# Side-chain changes in a nanobody against a Sphingobacterium lipocalin-like protein

The target was a lipocalin-like protein from Sphingobacterium. Its site was made of β-strands and their connecting loops, with leucines, isoleucines and other nonpolar residues lying among acidic and basic side chains.

The target sequence, possibly one domain of the protein, was: MNLYRLIILVFSVLLLSSHAQQNPIHKKWKLVAEEITYFNFDNTRYEESRDRLDSIKNETVLFLPNGSFKSSDGDGSYKIIKDSVHLFLNGSTVSLKYELKNSKLVMERHIKESRFIIRSKLYLE

The binder was a nanobody, and its starting sequence was: QLQLVESGGGLVQAGGSMRLSCAASRNVVGLYMGWHRQAPGKQRELVAKIKSDSTDYADSVKGRFTISRDNTKNTVYLQMNSLKVEDTAVYYCAASRFQNSSAYWGQGTQVTVSS

The two are predicted to dock like this:
């Protein structure tokens, strides 16, 4: 094997390794908990007694490498832009900030109400 | 798991009003909540849905029905005014996390509108 063929093989393996490296988000996730907290518009806490951490069962989310999104309550597509995942479902968009660490996924969105902000954090494994 | 229990159904004369309630067993503030109905011999249809401040209604009920929620009580309401015989159906509360297709359903409450 001459040097040029070896270089091409090494470059091809590096390209295949780069293309084969998968985003860890590309798997089936089980939703295990939802945390709800409330904030005033100045980001101080609002009525902390309303805070909830709920266990969740029988909900799943699948992110496929081809941009398809599948879930226990419907299918659609998604895009990842910076630290956010954008879900496109039945003509609607749902945008969540996400964090991926140690095979755990946390997705978060803020829901602005007339007098406060609701933070929903979804914990997935 | 999340349980949804409807109440408030019954018999009402045409032109009357009725308010349905859907009590959730846990916090539903992060969910799309909705009301569906199924008349005898017909397919289940969406009546109204609510997410955050946004509401949407079937054309057949616009201006007559109002969906609302009280997140402190984990309850969703359907106010039905100017009821018609055609509104006779079993009404179901439903919830979904990301879209209109509902993953959670109540057992339903009968609404009967008599002429």

Residues are numbered sequentially along each chain, with no antibody numbering scheme. In the starting model, all three binding loops, CDR1, CDR2 and CDR3, reached the target. Each trial made one change to the best design so far, called the template, and was compared with it. Plausible as they may seem, all the structures and binding effects here were computed, and none was measured.

## Trial 1: V29W

With V29W in CDR1, predicted affinity decreased. The valine had rested against target I118, whereas the tryptophan lay against target R52 and D54 and hydrogen-bonded to the latter. The whole binder shifted, gaining salt bridges through CDR2 but losing the hydrogen bonds from its G30 and Y104 to target R109 and E59. The large ring probably could not fit where valine had sat.

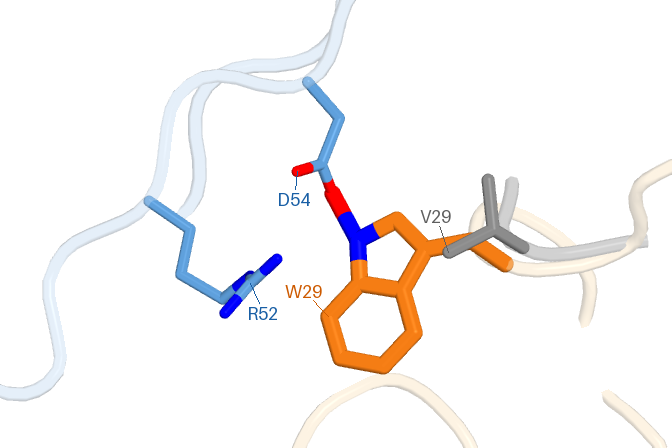
V29W near target R52 and D54, with the old binder laid onto the new pose, the old side chain gray, the new one orange and target residues blue. Throughout, dashed lines are the polar contacts of just the one model drawn; the text counts only contacts that most of the models share.

## Trial 2: S96Y

S96Y, in CDR3, came out behind in the prediction. Like the serine, the tyrosine only grazed target D73, and binder A103 lost its contact with that aspartate. The extra bulk may have disturbed the loop while offering the target nothing new.

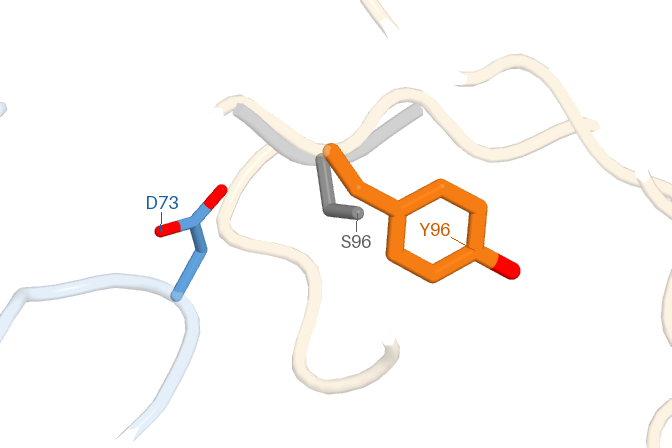
S96Y beside target D73.

## Trial 3: S101N

Further along CDR3, S101N was predicted to be tolerated, with no clear gain. Serine had brushed target D73 and N90, and asparagine brushed only D73. A hydrogen bond appeared between binder D53 and the backbone of target S114, but the template stayed as it was.

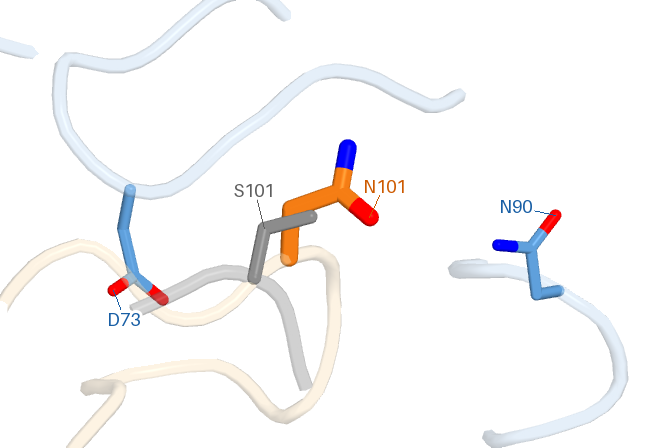
S101N with target D73 and N90.

## Trial 4: S52K

The CDR2 change S52K was predicted to be severely damaging. The serine had hydrogen-bonded to target E113, and the lysine found no lasting partner. A lysine near a glutamate might promise a salt bridge, but this spot apparently suited the short reach of a hydroxyl much better than a long, charged chain.

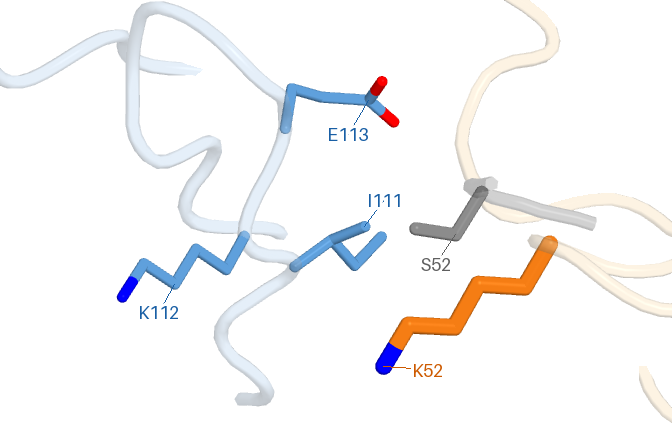
S52K with target I111, K112 and E113.

## Trial 5: R97K

R97K, in CDR3, decreased predicted affinity sharply. The arginine had formed salt bridges with target E34 and E59, leaned on L31 and L122, and made a backbone hydrogen bond to D73. With lysine, the binder could not be placed reliably. Positive charge alone seemed insufficient, perhaps because arginine's broad guanidinium group can span neighboring carboxylates more readily than lysine's amine.

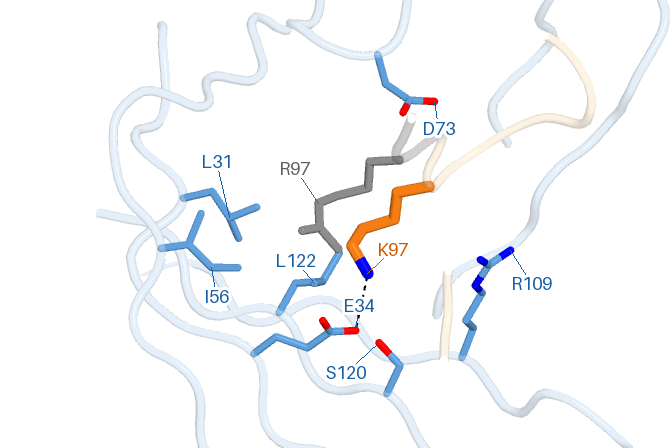
R97K among target L31, E34, D73 and L122.

## Trial 6: F98R

Next door, F98R came out far behind in the prediction. The phenylalanine had nestled among target V61, F69, L87, L89 and L122, with its backbone bonded to D73. The arginine variant gave no trustworthy binding arrangement. A likely reason was the cost of stripping water from a charged group to put it in such greasy surroundings.

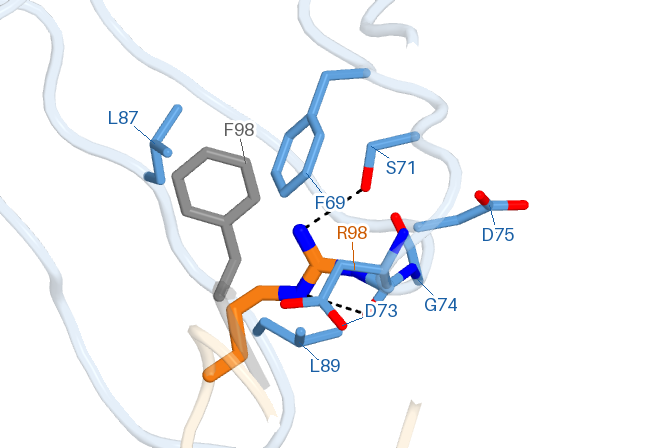
F98R among target F69, D73, L87 and L89.

## Trial 7: S101R

S101R left predicted affinity essentially unchanged. The arginine skimmed target G74 and D75 as well as D73 and N90, which the serine had already approached. Despite the nearby aspartates it formed no salt bridge, suggesting that this CDR3 side chain stayed at the rim of the interface.

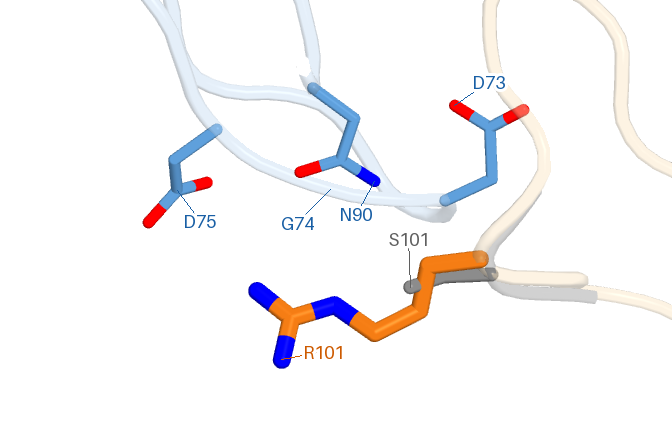
R101, from the change S101R, with target D73, G74, D75 and N90.

## Trial 8: G30K

Predicted affinity decreased steeply with G30K in CDR1. The glycine had made a backbone hydrogen bond to target R109, and with lysine there was no dependable model of the complex. Bringing a positive charge toward that arginine and the nonpolar residues around it may have been unfavorable, though no new contacts were available to confirm this.

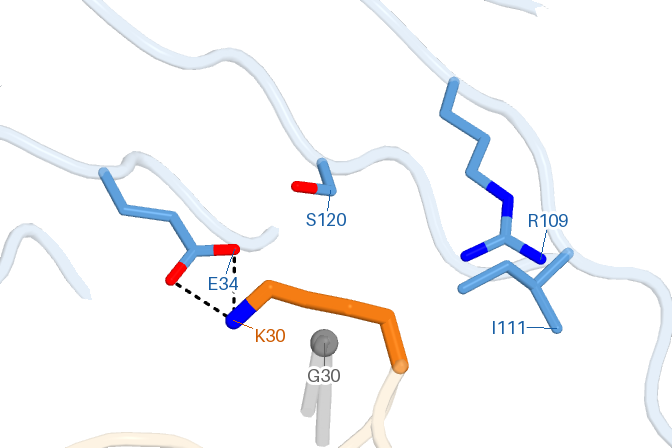
G30K with target E34, R109, I111 and S120.

## Trial 9: N27Q

N27Q, also in CDR1, came out level in the prediction. Asparagine and glutamine both lay against target R52. Lengthening the side chain by one carbon while keeping its neutral amide appeared to matter little, and the starting design remained the template.

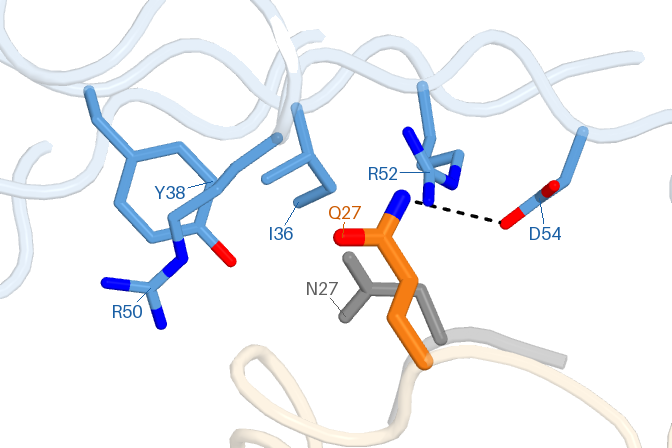
N27Q with target I36, Y38, R50, R52 and D54.

## Trial 10: K51A

In CDR2, K51A was predicted to be neutral. The lysine had held its positive charge close to target R109. Alanine removed that pairing but made no persistent contact of its own, while binder S52 came to rest on target I111. Relieving the apparent repulsion was evidently not enough by itself.

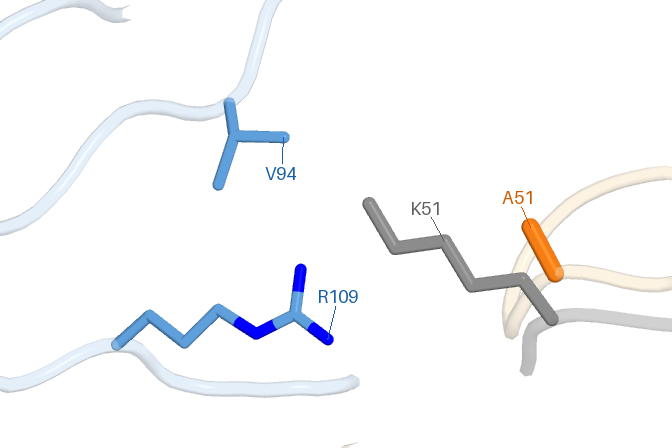
K51A near target V94 and R109.

## Trial 11: D53N

D53N made no appreciable difference to predicted affinity. This CDR2 aspartate had sat near another negative charge, target E113, and the asparagine instead hydrogen-bonded to the backbone of target K112. Elsewhere, binder Q1 gained a bond to the backbone of target S55, and binder N27 parted from target R52. The gains and losses may have offset each other, and the change was not kept.

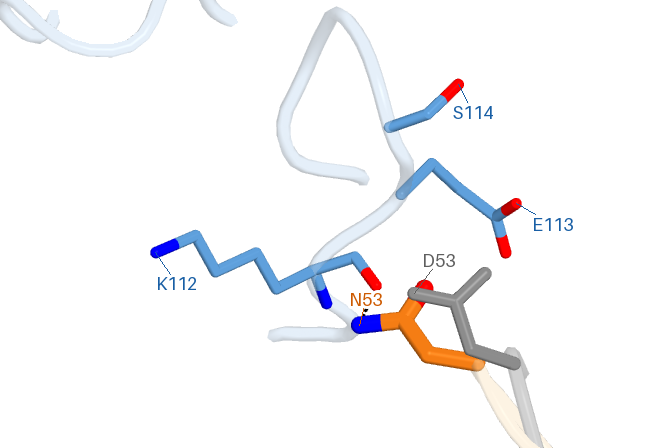
D53N beside target K112, E113 and S114.

## Trial 12: K51F

With K51F, predicted affinity increased. Where lysine had set like charges side by side, the phenyl ring lay against target R109 and I111, and binder D53 gained a hydrogen bond to the backbone of target S114. Alanine had removed the same charge without benefit, so the gain probably came from the ring, whose flat face suits both an arginine and an aliphatic neighbor. K51F entered the template.

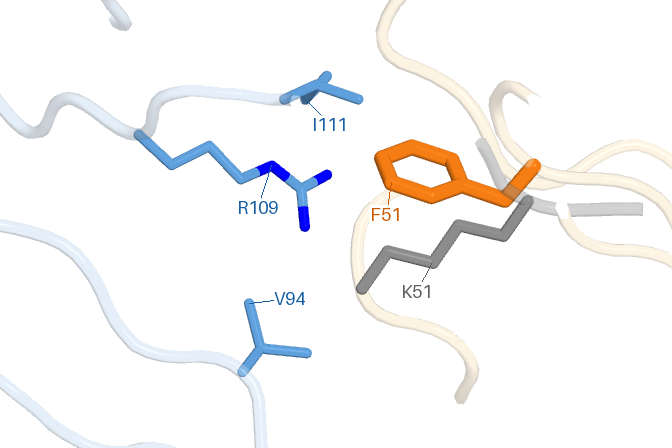
K51F with target V94, R109 and I111.

## Trial 13: Y104D

Y104D, at the end of CDR3, was predicted to be damaging. The tyrosine had both leaned on target E59 and hydrogen-bonded to it, whereas the aspartate held on to nothing. Binder G30 also lost its bond to target R109, and binder S52 its packing against target E113. Aspartate was probably too short, and its charge poorly matched to a glutamate.

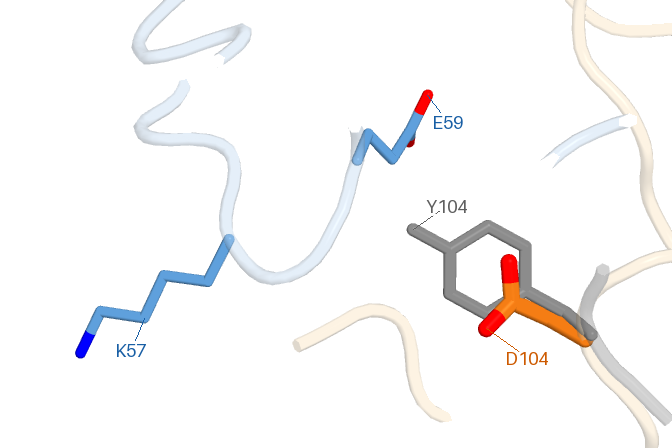
Y104D near target K57 and E59.

## Trial 14: S101T

S101T finished about even with the template in the prediction. In this template, the serine had bonded to the backbone of target D73 through both its own backbone and its hydroxyl. Threonine kept only the backbone link, and binder G30 lost its bond to target R109. As with asparagine and arginine, the identity of this side chain seemed to count for little.

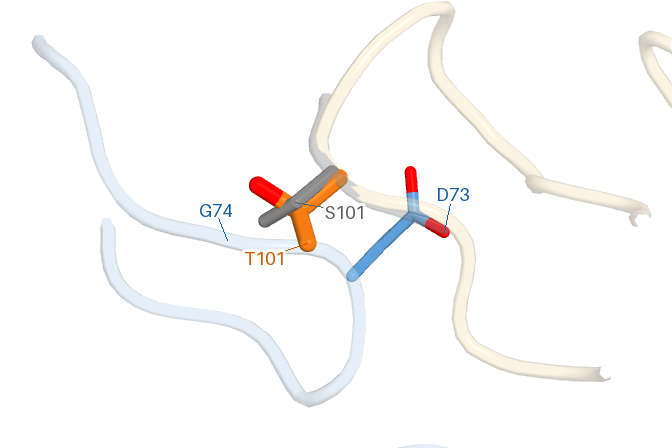
S101T beside target D73 and G74.

## Trial 15: R26Y

The CDR1 change R26Y came out ahead in the prediction. Arginine had touched target I56 and formed a salt bridge with E59. Tyrosine gave up that bridge, settled against target D54 and I56, and hydrogen-bonded to the backbone of K57.

The binder's N-terminus also engaged, with Q1 meeting target K57 and N58 and the L2 backbone bonding to target E59, although binder S52, R97 and Y104 each lost some packing. A closer fit along this target loop plausibly outweighed the lost charge pair. R26Y was carried forward with K51F.

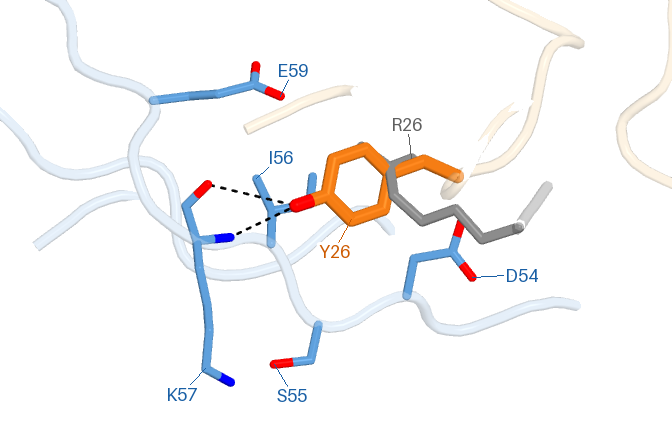
R26Y along target D54, S55, I56, K57 and E59.

## Trial 16: G30F

G30F was predicted to be advantageous. The phenylalanine preserved glycine's backbone hydrogen bond to target R109 and spread its contact over target I36, R109, H110, I111, I118, R119 and S120. Binder D53 lost its bond to the backbone of target S114.

The ring appeared to fill a largely nonpolar space that glycine had left empty. That suggested lysine's trouble here had been its charge more than its size. G30F joined R26Y and K51F in the template.

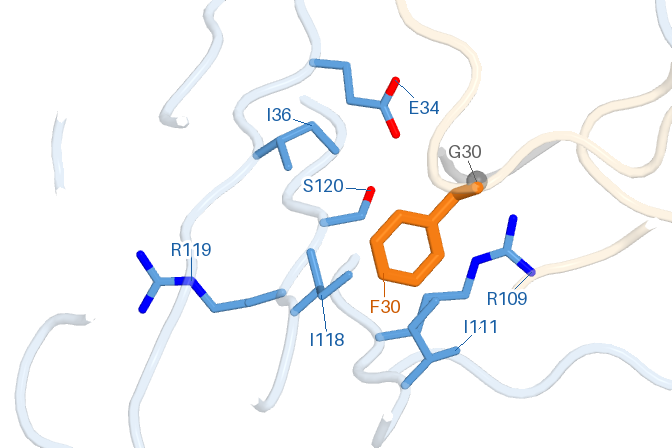
G30F among target I36, R109, I111, I118, R119 and S120.

## Trial 17: S96A

Predicted affinity held steady with S96A. Alanine, like serine, made only glancing contact with target D73, though binder F98 lost touch with target F69 and binder Y104 lost its bond to the backbone of target S72. Taken with the tyrosine trial, this suggested that small size mattered more here than the hydroxyl. The template kept its serine.

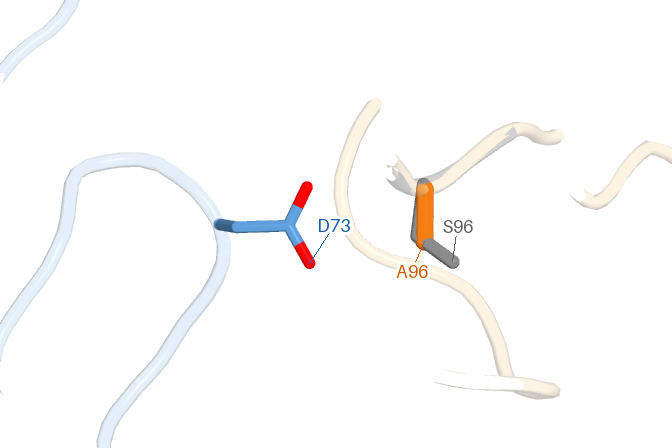
S96A beside target D73.

## Trial 18: R97Y

R97Y came out behind in the prediction. Tyrosine kept the backbone hydrogen bond to target D73 and rested against that residue, but gave up the salt bridges to target E34 and E59 and the contacts with L31 and R109. Nearby contacts were reshuffled: binder F98, for example, gained target L89 but lost its backbone bond to target D73. Neither lysine nor tyrosine had matched arginine, which pointed to its particular pairing with the glutamates.

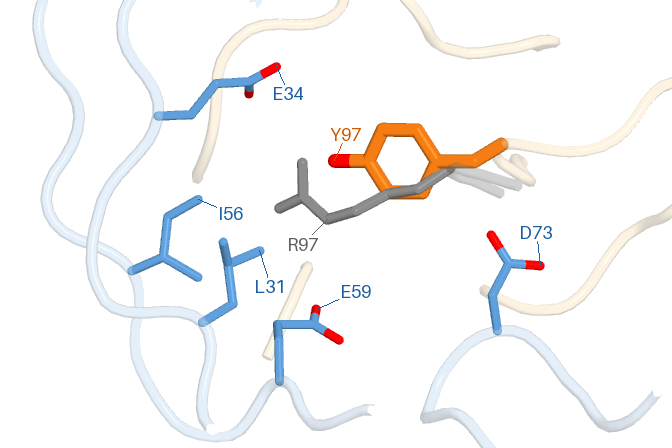
R97Y among target L31, E34, I56, E59 and D73.

## Trial 19: N27R

N27R brought a large decrease in predicted affinity. In this template, the asparagine had hydrogen-bonded to target E34 and D54 and lain against I36. Arginine instead ended up near the positive charge of target R52. Binder Q1 and L2 lost their hold on target K57 and E59, while CDR2 picked up contacts with target R50, E113 and F116.

Repulsion and the lost hydrogen bonds probably both contributed. Glutamine had been tolerated here, but it was uncharged and was tried before the asparagine had those bonds.

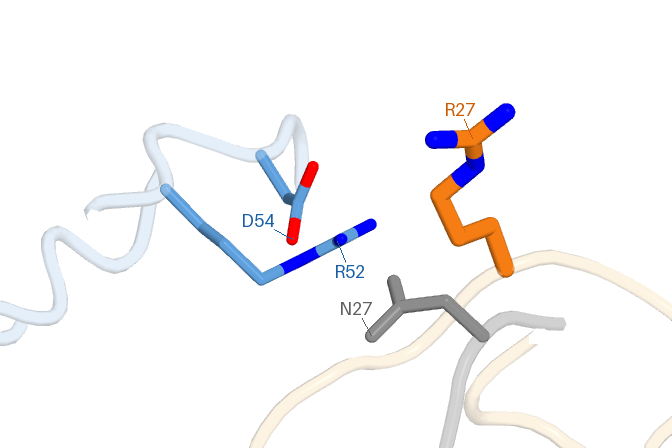
N27R near target R52 and D54, with the old binder laid onto the new pose.

## The design with R26Y, G30F and K51F

The best design overall carried R26Y, G30F and K51F, and its sequence was: QLQLVESGGGLVQAGGSMRLSCAASYNVVFLYMGWHRQAPGKQRELVAKIFSDSTDYADSVKGRFTISRDNTKNTVYLQMNSLKVEDTAVYYCAASRFQNSSAYWGQGTQVTVSS

It came out far ahead of the starting design in the prediction, and its interface was modelled with confidence.

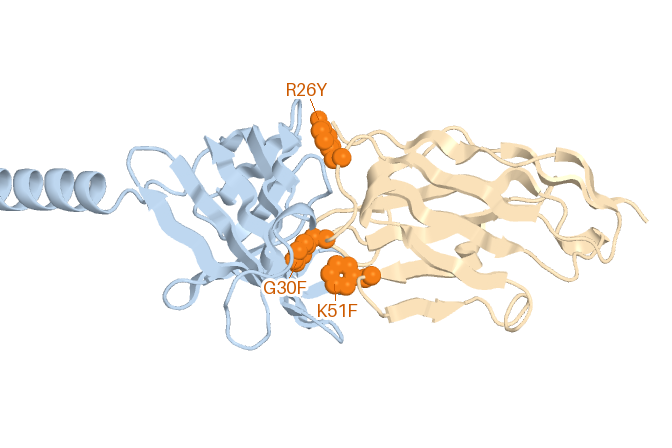
The whole final complex, with the target pale blue, the binder pale orange and the side chains that differ from the start as orange spheres.

## What this target wanted from a binder

The predictions favored a CDR3 anchored by R97, paired with target E34 and E59, and by the nonpolar ring of F98 among target V61, F69, L87 and L122. They also preferred tyrosine to aspartate at binder position 104. In the other loops they rewarded aromatic rings where a surface lay ready for them: Y26 along target D54 to K57, F30 among target I36, R109, I111 and I118, and F51 against target I111.

Elsewhere on the binder they favored modest side chains: a neutral amide at 27, valine at 29, serine at 52 to reach target E113, and serine or alanine at 96. Position 101 accepted every replacement tried, and merely removing a like charge at 51 or 53 brought no predicted gain. The changes to avoid, by these predictions, were large rings at 29 and 96, positive charges at 27, 30, 52 and 98, a negative charge at 104, and the loss of arginine at 97, even to lysine.